Side-chain substitutions in a nanobody against archaeal elongation factor 1-beta

The target is elongation factor 1-beta from Archaea: MARVIVTLKVMPSDPSVDLDKISKEAEKIISDFEGTIMENTKQPIGFGLVALHIKFNMDENKGSTDPIEDLIKQAEGVESVEVIAISRAFG

The starting binder is a nanobody (VHH) of 126 residues: EVQLLESGGGLVQAGDSLRLSCAASGRIDSDYITGWFRQAPGKEREFVAAIMKKTGYIYYADSVKGRFTISRDNAKNTVYLQMNSLKPEDTAIYYCAALALSRSPNGHPAYQTIYWGQGTQVTVSS

Folding the sequences together gives this model.
Amino acid sequence: MARVIVTLKVMPSDPSVDLDKISKEAEKIISDFEGTIMENTKQPIGFGLVALHIKFNMDENKGSTDPIEDLIKQAEGVESVEVIAISRAFG
Amino acid sequence: EVQLLESGGGLVQAGDSLRLSCAASGRIDSDYITGWFRQAPGKEREFVAAIMKKTGYIYYADSVKGRFTISRDNAKNTVYLQMNSLKPEDTAIYYCAALALSRSPNGHPAYQTIYWGQGTQVTVSS
């Protein structure tokens, strides 16, 4: 059963956002769509900002990641969500 | 690919004002944030001010809050830094910078690149 591996970059709206809160909300959203978190890291992006890189896998038959992206984008303190990597898992 | 060109630097007296301009040219397909950094002699480059392209959200380094104002003219693809009440410690080379996202030729993955201008000298004498 094939899984897709997705890495999201979650860009903050300003340097004062609570990244830990955003991280927890994003992980909950991903888990609600039956995704499994693989990595969740903070990445300095310059300009005094820190982004989240969240790597997860999910069943490729569960459809698009668009609903996950849309919900995370609606969270407080999130400016944007981008898919920066997508691949298939190897067994 | 983005090219940034700064202008407006010069020699001024303490208390004076200057306005720096940063004109962007080239392919700008996913500009996220544009801003200003500065580097004083013998010091590391430091953040000054930034403006988010999509929302227009603006923020500043503590050392310049209340004196500097960043703004953007989307029609001219130009970002400005209005520097009021200048102090000798504001003396530095000021760099425009932009964080842009580009997709690879195959559409994934997205990546980010910081583009830098060549810098413009601001010197504030007492």

The site spans several target strands and adjoining loops. One loop carries Ser13, Asp14 and Pro15, another presents Phe47 between Ile45 and Leu49, and the strands contribute Lys9, Met11, Pro12, Glu79 and Glu82. Numbering is sequential along each chain and follows no antibody scheme.

In the starting complex, target Phe47 is surrounded by binder Ile33, Phe37, Tyr59, Ala97, Leu99 and the binder's own Phe47. Binder Tyr32 in CDR1 lies against target Met11 and Glu79, while Gln112 in CDR3 hydrogen-bonds to target Lys9. Nothing here has been measured: all structures and effects on binding are computed. Each mutant is made from the best design so far, the incumbent, and compared with it.

The first mutant combines p.Met52Phe in CDR2 with p.His108Arg in CDR3. Predicted affinity rises, and it becomes the incumbent. Met52 lies against target Ser13 and Glu79, whereas Phe52, in a shifted pose, meets Asp14, Pro15 and Leu49. The proline and leucine offer nonpolar surface that plausibly suits an aromatic ring. Binder His108 grazes target Val83 and Arg108 has no steady partner, but neither substitution is tested alone. Elsewhere, binder Thr55 gains a hydrogen bond to target Asp14, and binder Tyr32 loses its contacts.

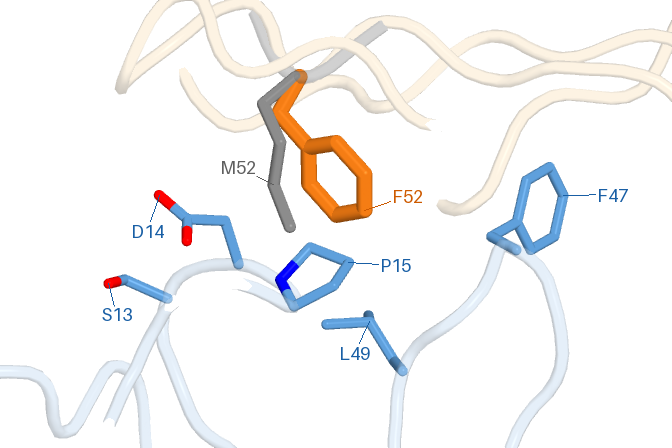
The p.Met52Phe site with target Ser13, Asp14, Pro15, Phe47 and Leu49, the old binder laid onto the new pose, shows the old side chain in gray, the new in orange and target residues in blue. Dashes in these pictures mark polar contacts in a single prediction; the text goes by what most predictions agree on, which may be fewer bonds.

Next, p.Phe52Tyr and p.Tyr57Glu in CDR2 accompany p.Leu101Ile in CDR3. This mutant ranks far lower and is dropped. In the incumbent, both aromatic rings rest on target Asp14 and Pro15, while Leu101 only brushes target Glu79. The mutant cannot be placed reliably on the target, so its contacts are unknown. Repulsion between Glu57 and target Asp14 is one possible cause.

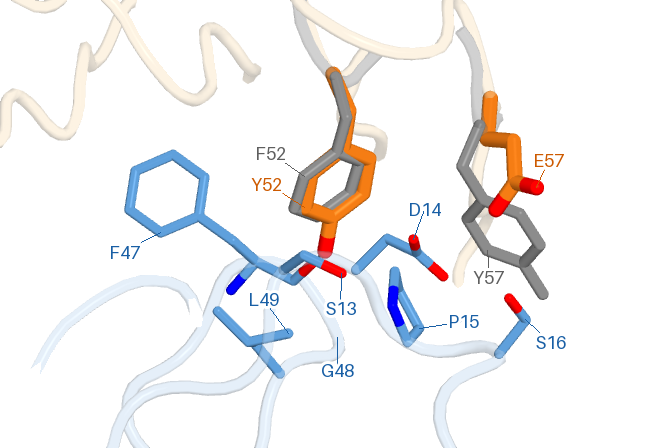
The p.Phe52Tyr and p.Tyr57Glu sites are shown with target Ser13 to Ser16 and Phe47 to Leu49.

With p.Thr55Asn alone in CDR2, computed binding goes down, and threonine stays. Thr55 touches target Asp14 and hydrogen-bonds to it, while Asn55 makes no lasting contact. Asparagine can also donate hydrogen bonds, so the difficulty is probably one of reach or orientation.

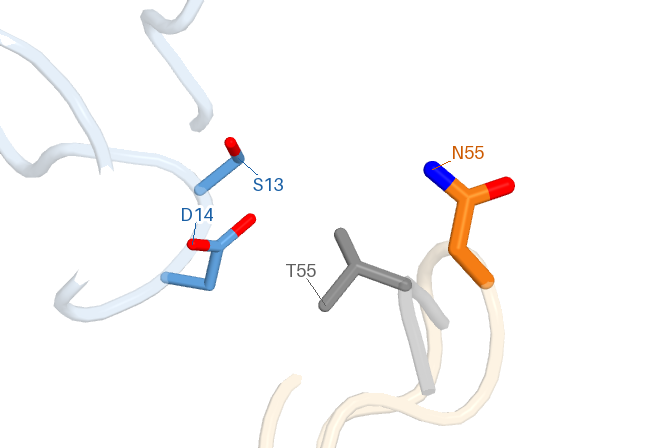
The p.Thr55Asn site is shown beside target Ser13 and Asp14.

A mutant carrying p.Lys54Arg in CDR2 with p.Ala100Pro and p.Pro109Gly in CDR3 is strongly disfavored by the calculation. The incumbent's Lys54 forms a salt bridge with target Glu79, its Pro109 lightly touches target Val81 and Glu82, and its Ala100 has no steady partner. No dependable pose emerges for the mutant. Arginine preserves the charge, so altered CDR3 backbone flexibility may be responsible, although the effects cannot be separated.

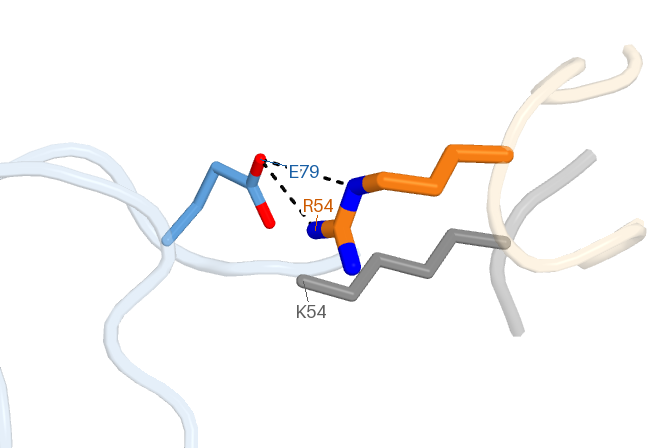
The p.Lys54Arg site is shown with target Glu79.

The CDR2 substitution p.Ile58Pro has a negative predicted effect and is set aside. Neither residue holds a contact with the target, yet the pose shifts. Binder Lys54 loses its salt bridge to target Glu79 and Phe52 leaves target Pro15, although Tyr59 gains a hydrogen bond to the backbone of target Phe47. Proline restricts the backbone and may act by repositioning its neighbors.

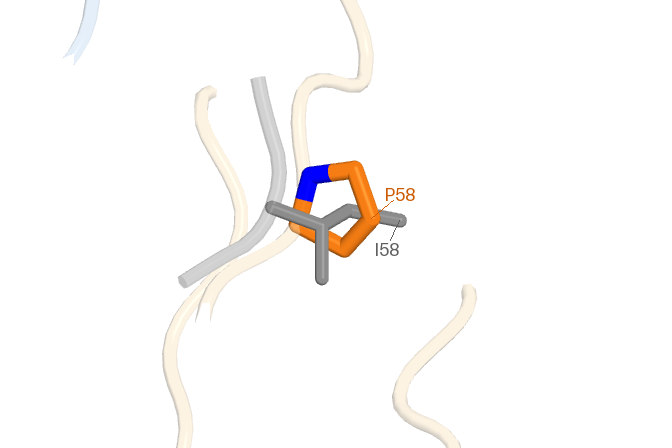
The p.Ile58Pro site is shown with the old binder laid onto the new pose and no target residue near enough to draw.

When p.Phe52Arg is made alone, predicted affinity falls sharply. Arg52 gives up the ring's contacts with target Asp14, Pro15 and Leu49 for a salt bridge with Glu79. Meanwhile, binder Lys54 loses its own bridge to that glutamate, and Thr55 parts from target Asp14. The new charge pair thus appears merely to replace an existing one, at the cost of nonpolar packing. Phe52 is retained.

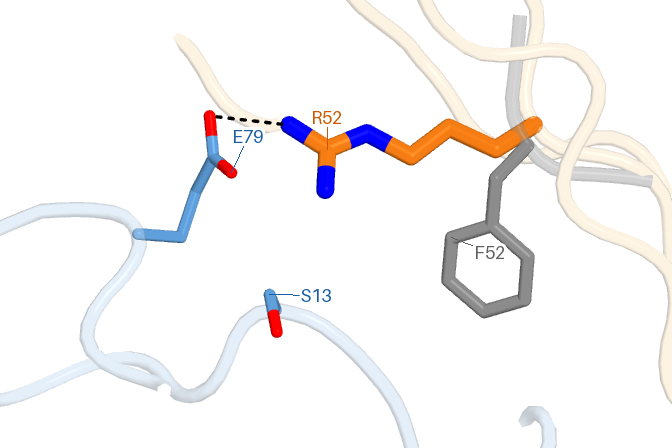
The p.Phe52Arg site is shown with target Ser13 and Glu79, the old binder laid onto the new pose.

Combining p.Tyr57Arg in CDR2 with p.Tyr111His and p.Ile114Tyr in CDR3 leaves computed binding about the same, so the incumbent stands. Tyr57 lies along target Asp14 to Ser16, whereas Arg57, in a shifted pose, touches Ser13, hydrogen-bonds to the Val78 backbone and pairs with Glu79. Binder Tyr114 adds target Gly46 to the existing Phe47 contact, and His111 loses a faint contact with target Glu82. The gains may be offset by losses, since binder Lys54 again surrenders its salt bridge and Phe52 leaves target Asp14 and Pro15.

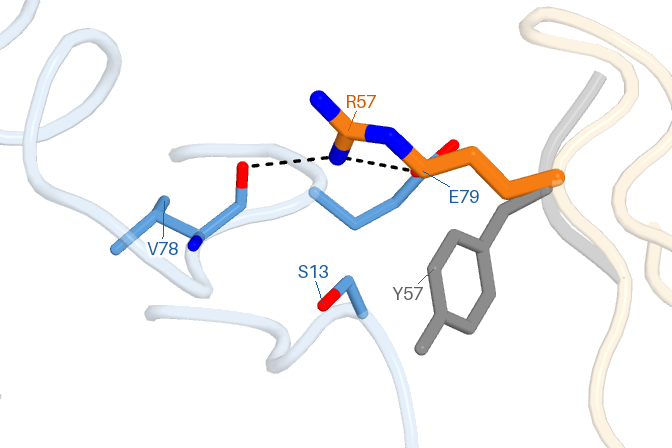
The p.Tyr57Arg site is shown with target Ser13, Val78 and Glu79, the old binder laid onto the new pose.

The next mutant joins p.Thr55Ser and p.Ile58Pro to p.Tyr111Gly. It ranks higher, and all three are carried forward. Where Tyr111 only skims target Glu82, Gly111 hydrogen-bonds to it through the binder backbone, perhaps because losing the side chain allows a closer approach. Binder Tyr32 also regains target Met11, Pro12 and Glu79. Ser55 trades the bond to target Asp14 for a light touch on Ser13, and Pro58 just reaches target Pro15. Proline at 58 is disfavored alone, so its effect is either outweighed or altered here.

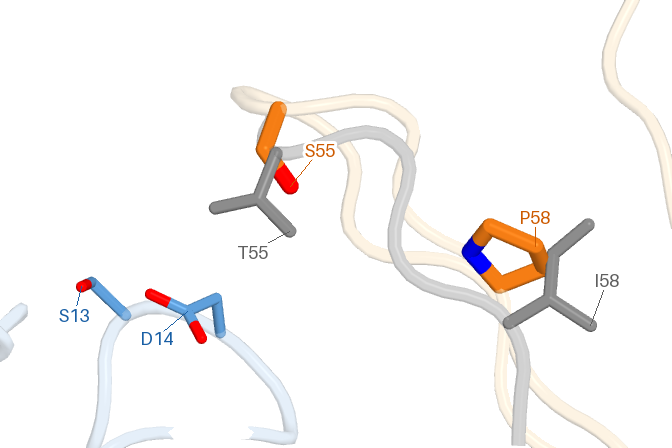
The p.Thr55Ser and p.Ile58Pro sites are shown with target Ser13 and Asp14.

Pairing p.Phe52Leu with p.Tyr57Phe sends computed binding far down, and neither is kept. The incumbent's Phe52 spans target Ser13, Asp14, Pro15 and Leu49, but Leu52 meets only Ser13 and Glu79. Binder Phe57 keeps target Asp14 and loses Pro15. Both positions thus leave that proline, which may explain much of the decline. Binder Arg108, which by now forms a salt bridge with target Asp66 in the incumbent, also loses that partner.

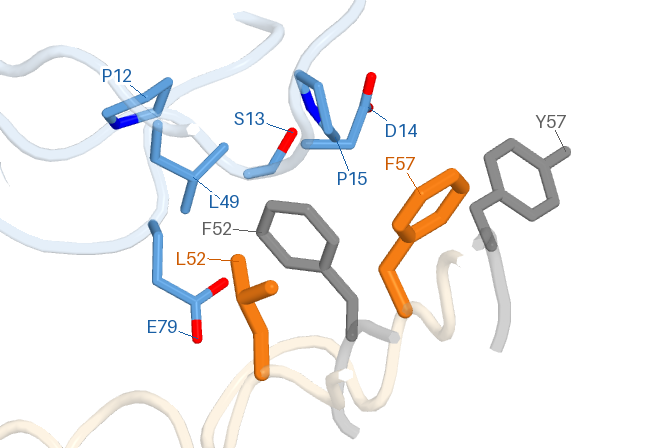
The p.Phe52Leu and p.Tyr57Phe sites are shown with target Pro12 to Pro15, Leu49 and Glu79.

In CDR3, p.Ser102Ile is favored by the calculation and joins the incumbent. A small polar side chain becomes a branched nonpolar one, but neither touches the target consistently. The contacts do not explain this gain.

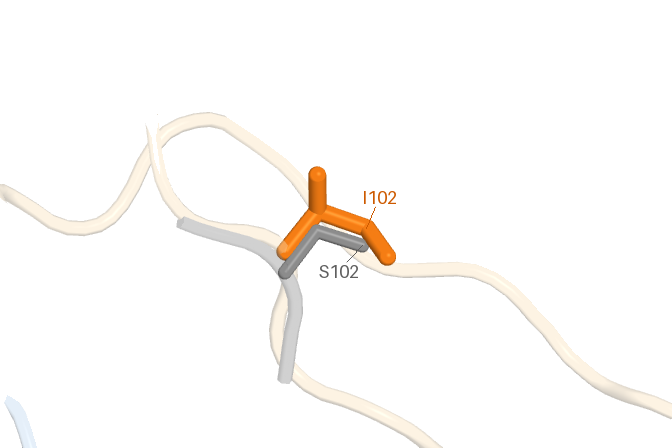
The p.Ser102Ile site is shown with no target residue near enough to draw.

The reversion p.Pro58Ile, together with p.Tyr59Lys in CDR2, ranks lower and is discarded. Tyr59 lies against target Pro15, Phe47 and Leu49 and hydrogen-bonds to the backbone of that phenylalanine. Lys59 merely grazes target Phe47 and Gly48, and Ile58 loses the light touch on target Pro15. A flexible, charged chain is probably a poor replacement for a ring on this nonpolar patch, though the reversion may contribute.

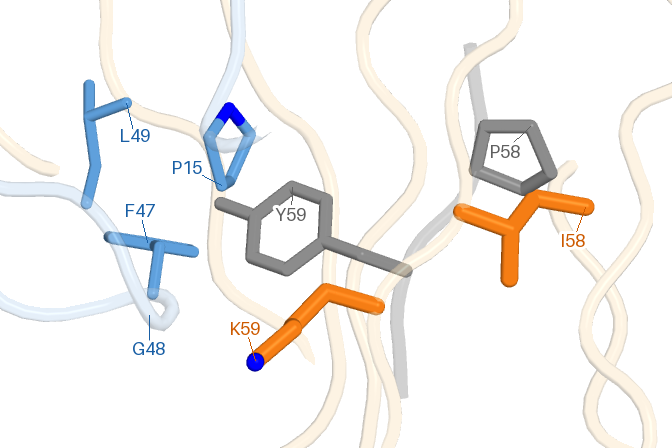
The p.Tyr59Lys and p.Pro58Ile sites are shown with target Pro15, Phe47, Gly48 and Leu49.

For p.Tyr57Leu, the predicted effect is positive, giving a new incumbent. Leucine rests on target Asp14 and Pro15 just as tyrosine does, so this position needs neither a ring nor a hydroxyl. The smaller side chain may fit more comfortably, but the unchanged partners leave the reason open.

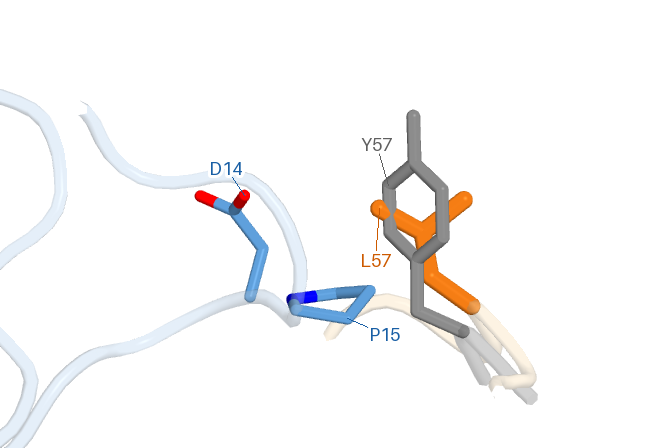
The p.Tyr57Leu site is shown with target Asp14 and Pro15.

Predicted affinity falls steeply with p.Gly111Arg, and glycine is kept. The backbone hydrogen bond to target Glu82 disappears, and Arg111 finds no steady partner despite the acidic surface nearby. Binder Pro109 also loses target Val81 and Glu82, and Arg108 loses a salt bridge to target Asp70. A bulky side chain seems to displace this stretch of CDR3.

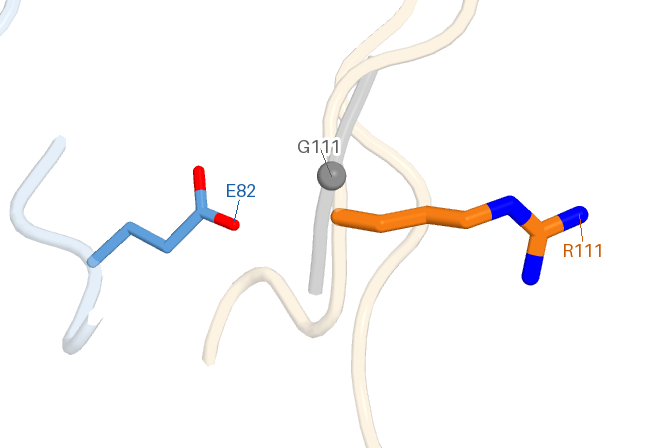
The p.Gly111Arg site is shown with target Glu82.

At the same position, p.Gly111Asn ranks far below the incumbent and is rejected. The bond to target Glu82 is again lost. The disturbance reaches CDR2, where Phe52 and Leu57 leave target Pro15 and Lys54 loses its bridge to target Glu79. Since a modest, neutral side chain also fares badly, the loop probably depends on glycine's small size or backbone freedom.

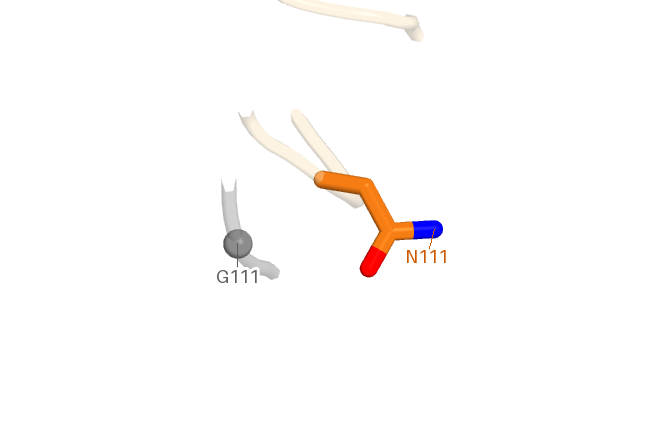
The p.Gly111Asn site is shown with the old binder laid onto the new pose and no target residue near enough to draw.

With p.Phe52Ser and p.Ser55Thr in CDR2 and p.Thr113Tyr in CDR3, computed binding goes down and the incumbent remains. Ser52 hydrogen-bonds to the backbone of target Ser13 and touches Asp14, but lacks the ring's reach to Pro15 and Leu49. Thr55 recovers its bond to target Asp14, while binder position 113 has no steady contact either way. The polar gains apparently do not repay the lost packing and the loss of binder Tyr59's hydrogen bond.

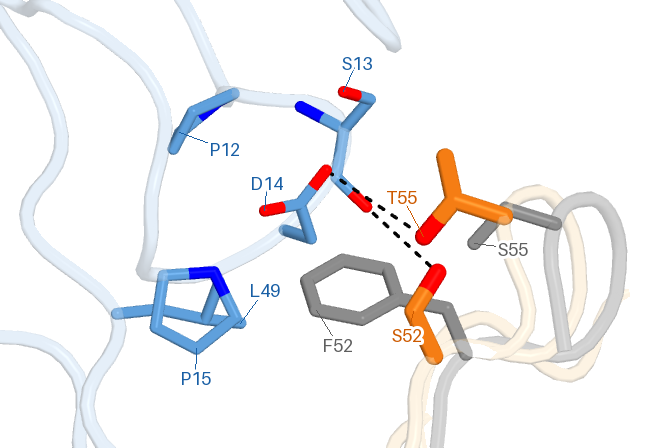
The p.Phe52Ser and p.Ser55Thr sites are shown with target Pro12 to Pro15 and Leu49.

A mutant bearing p.Phe52Pro, p.Leu57Met and p.Ile114Leu is heavily disfavored by the calculation. Of the ring's broad contact, Pro52 keeps only a trace at target Ser13, and Met57 lets go of target Asp14 and Pro15. Leu114 touches target Phe47 as isoleucine does, which points to the CDR2 substitutions as the likelier cause.

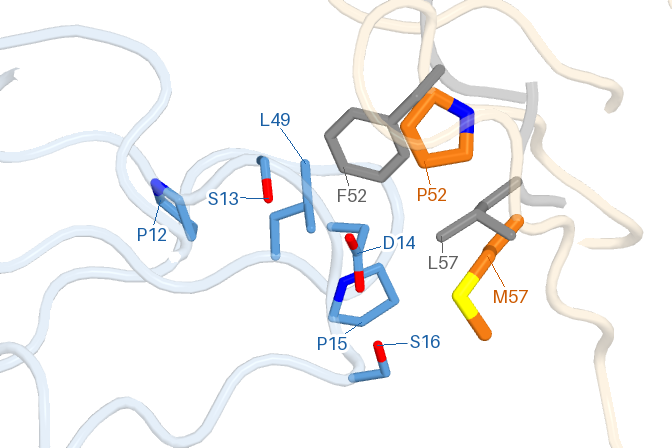
The p.Phe52Pro and p.Leu57Met sites are shown with target Pro12 to Ser16 and Leu49.

The best design overall carries p.Met52Phe, p.Thr55Ser, p.Tyr57Leu, p.Ile58Pro, p.Ser102Ile, p.His108Arg and p.Tyr111Gly. It ranks far higher than the start, and its interface is predicted with confidence.

Its sequence is: EVQLLESGGGLVQAGDSLRLSCAASGRIDSDYITGWFRQAPGKEREFVAAIFKKSGLPYYADSVKGRFTISRDNAKNTVYLQMNSLKPEDTAIYYCAALALIRSPNGRPAGQTIYWGQGTQVTVSS

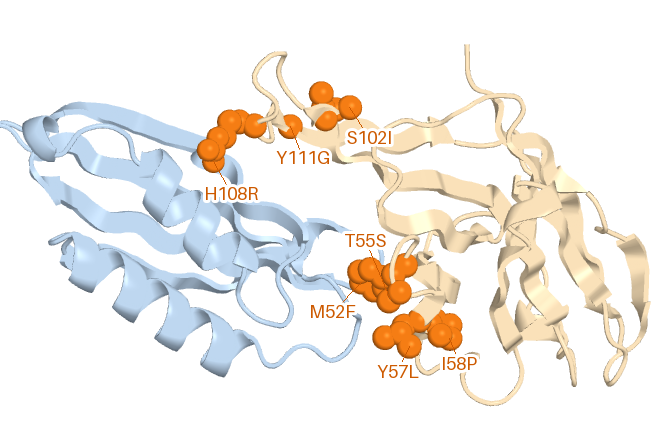
The whole final complex shows the target in pale blue, the binder in pale orange and the side chains that differ from the start as orange spheres.

The predictions favor a binder that covers the target's nonpolar patches and meets its charged residues with polar partners. Target Phe47 is enclosed by binder Ile33, Phe37, Phe47, Tyr59, Ala97, Leu99 and Ile114. Around target Pro15 and Leu49, the preferred set is phenylalanine at binder position 52, leucine at 57 and tyrosine at 59, with Tyr32 covering target Met11 and Pro12. Glycine at binder position 111 is favored for its backbone bond to target Glu82. In the modelled complex, binder Lys54 pairs with target Glu79, Gln112 with target Lys9, and Arg108 with Asp66, Glu69 and Asp70 on the target helix, although none of these binder residues is tested alone.

The predictions weigh most clearly against arginine at binder position 52, arginine or asparagine at 111 and, less strongly, asparagine at 55. Other departures from Phe52, glutamate at 57 and lysine at 59 are disfavored in combinations, so the evidence against each is weaker. Across these mutants, a new salt bridge or hydrogen bond brings no predicted gain when it comes at the expense of packing around target Pro15.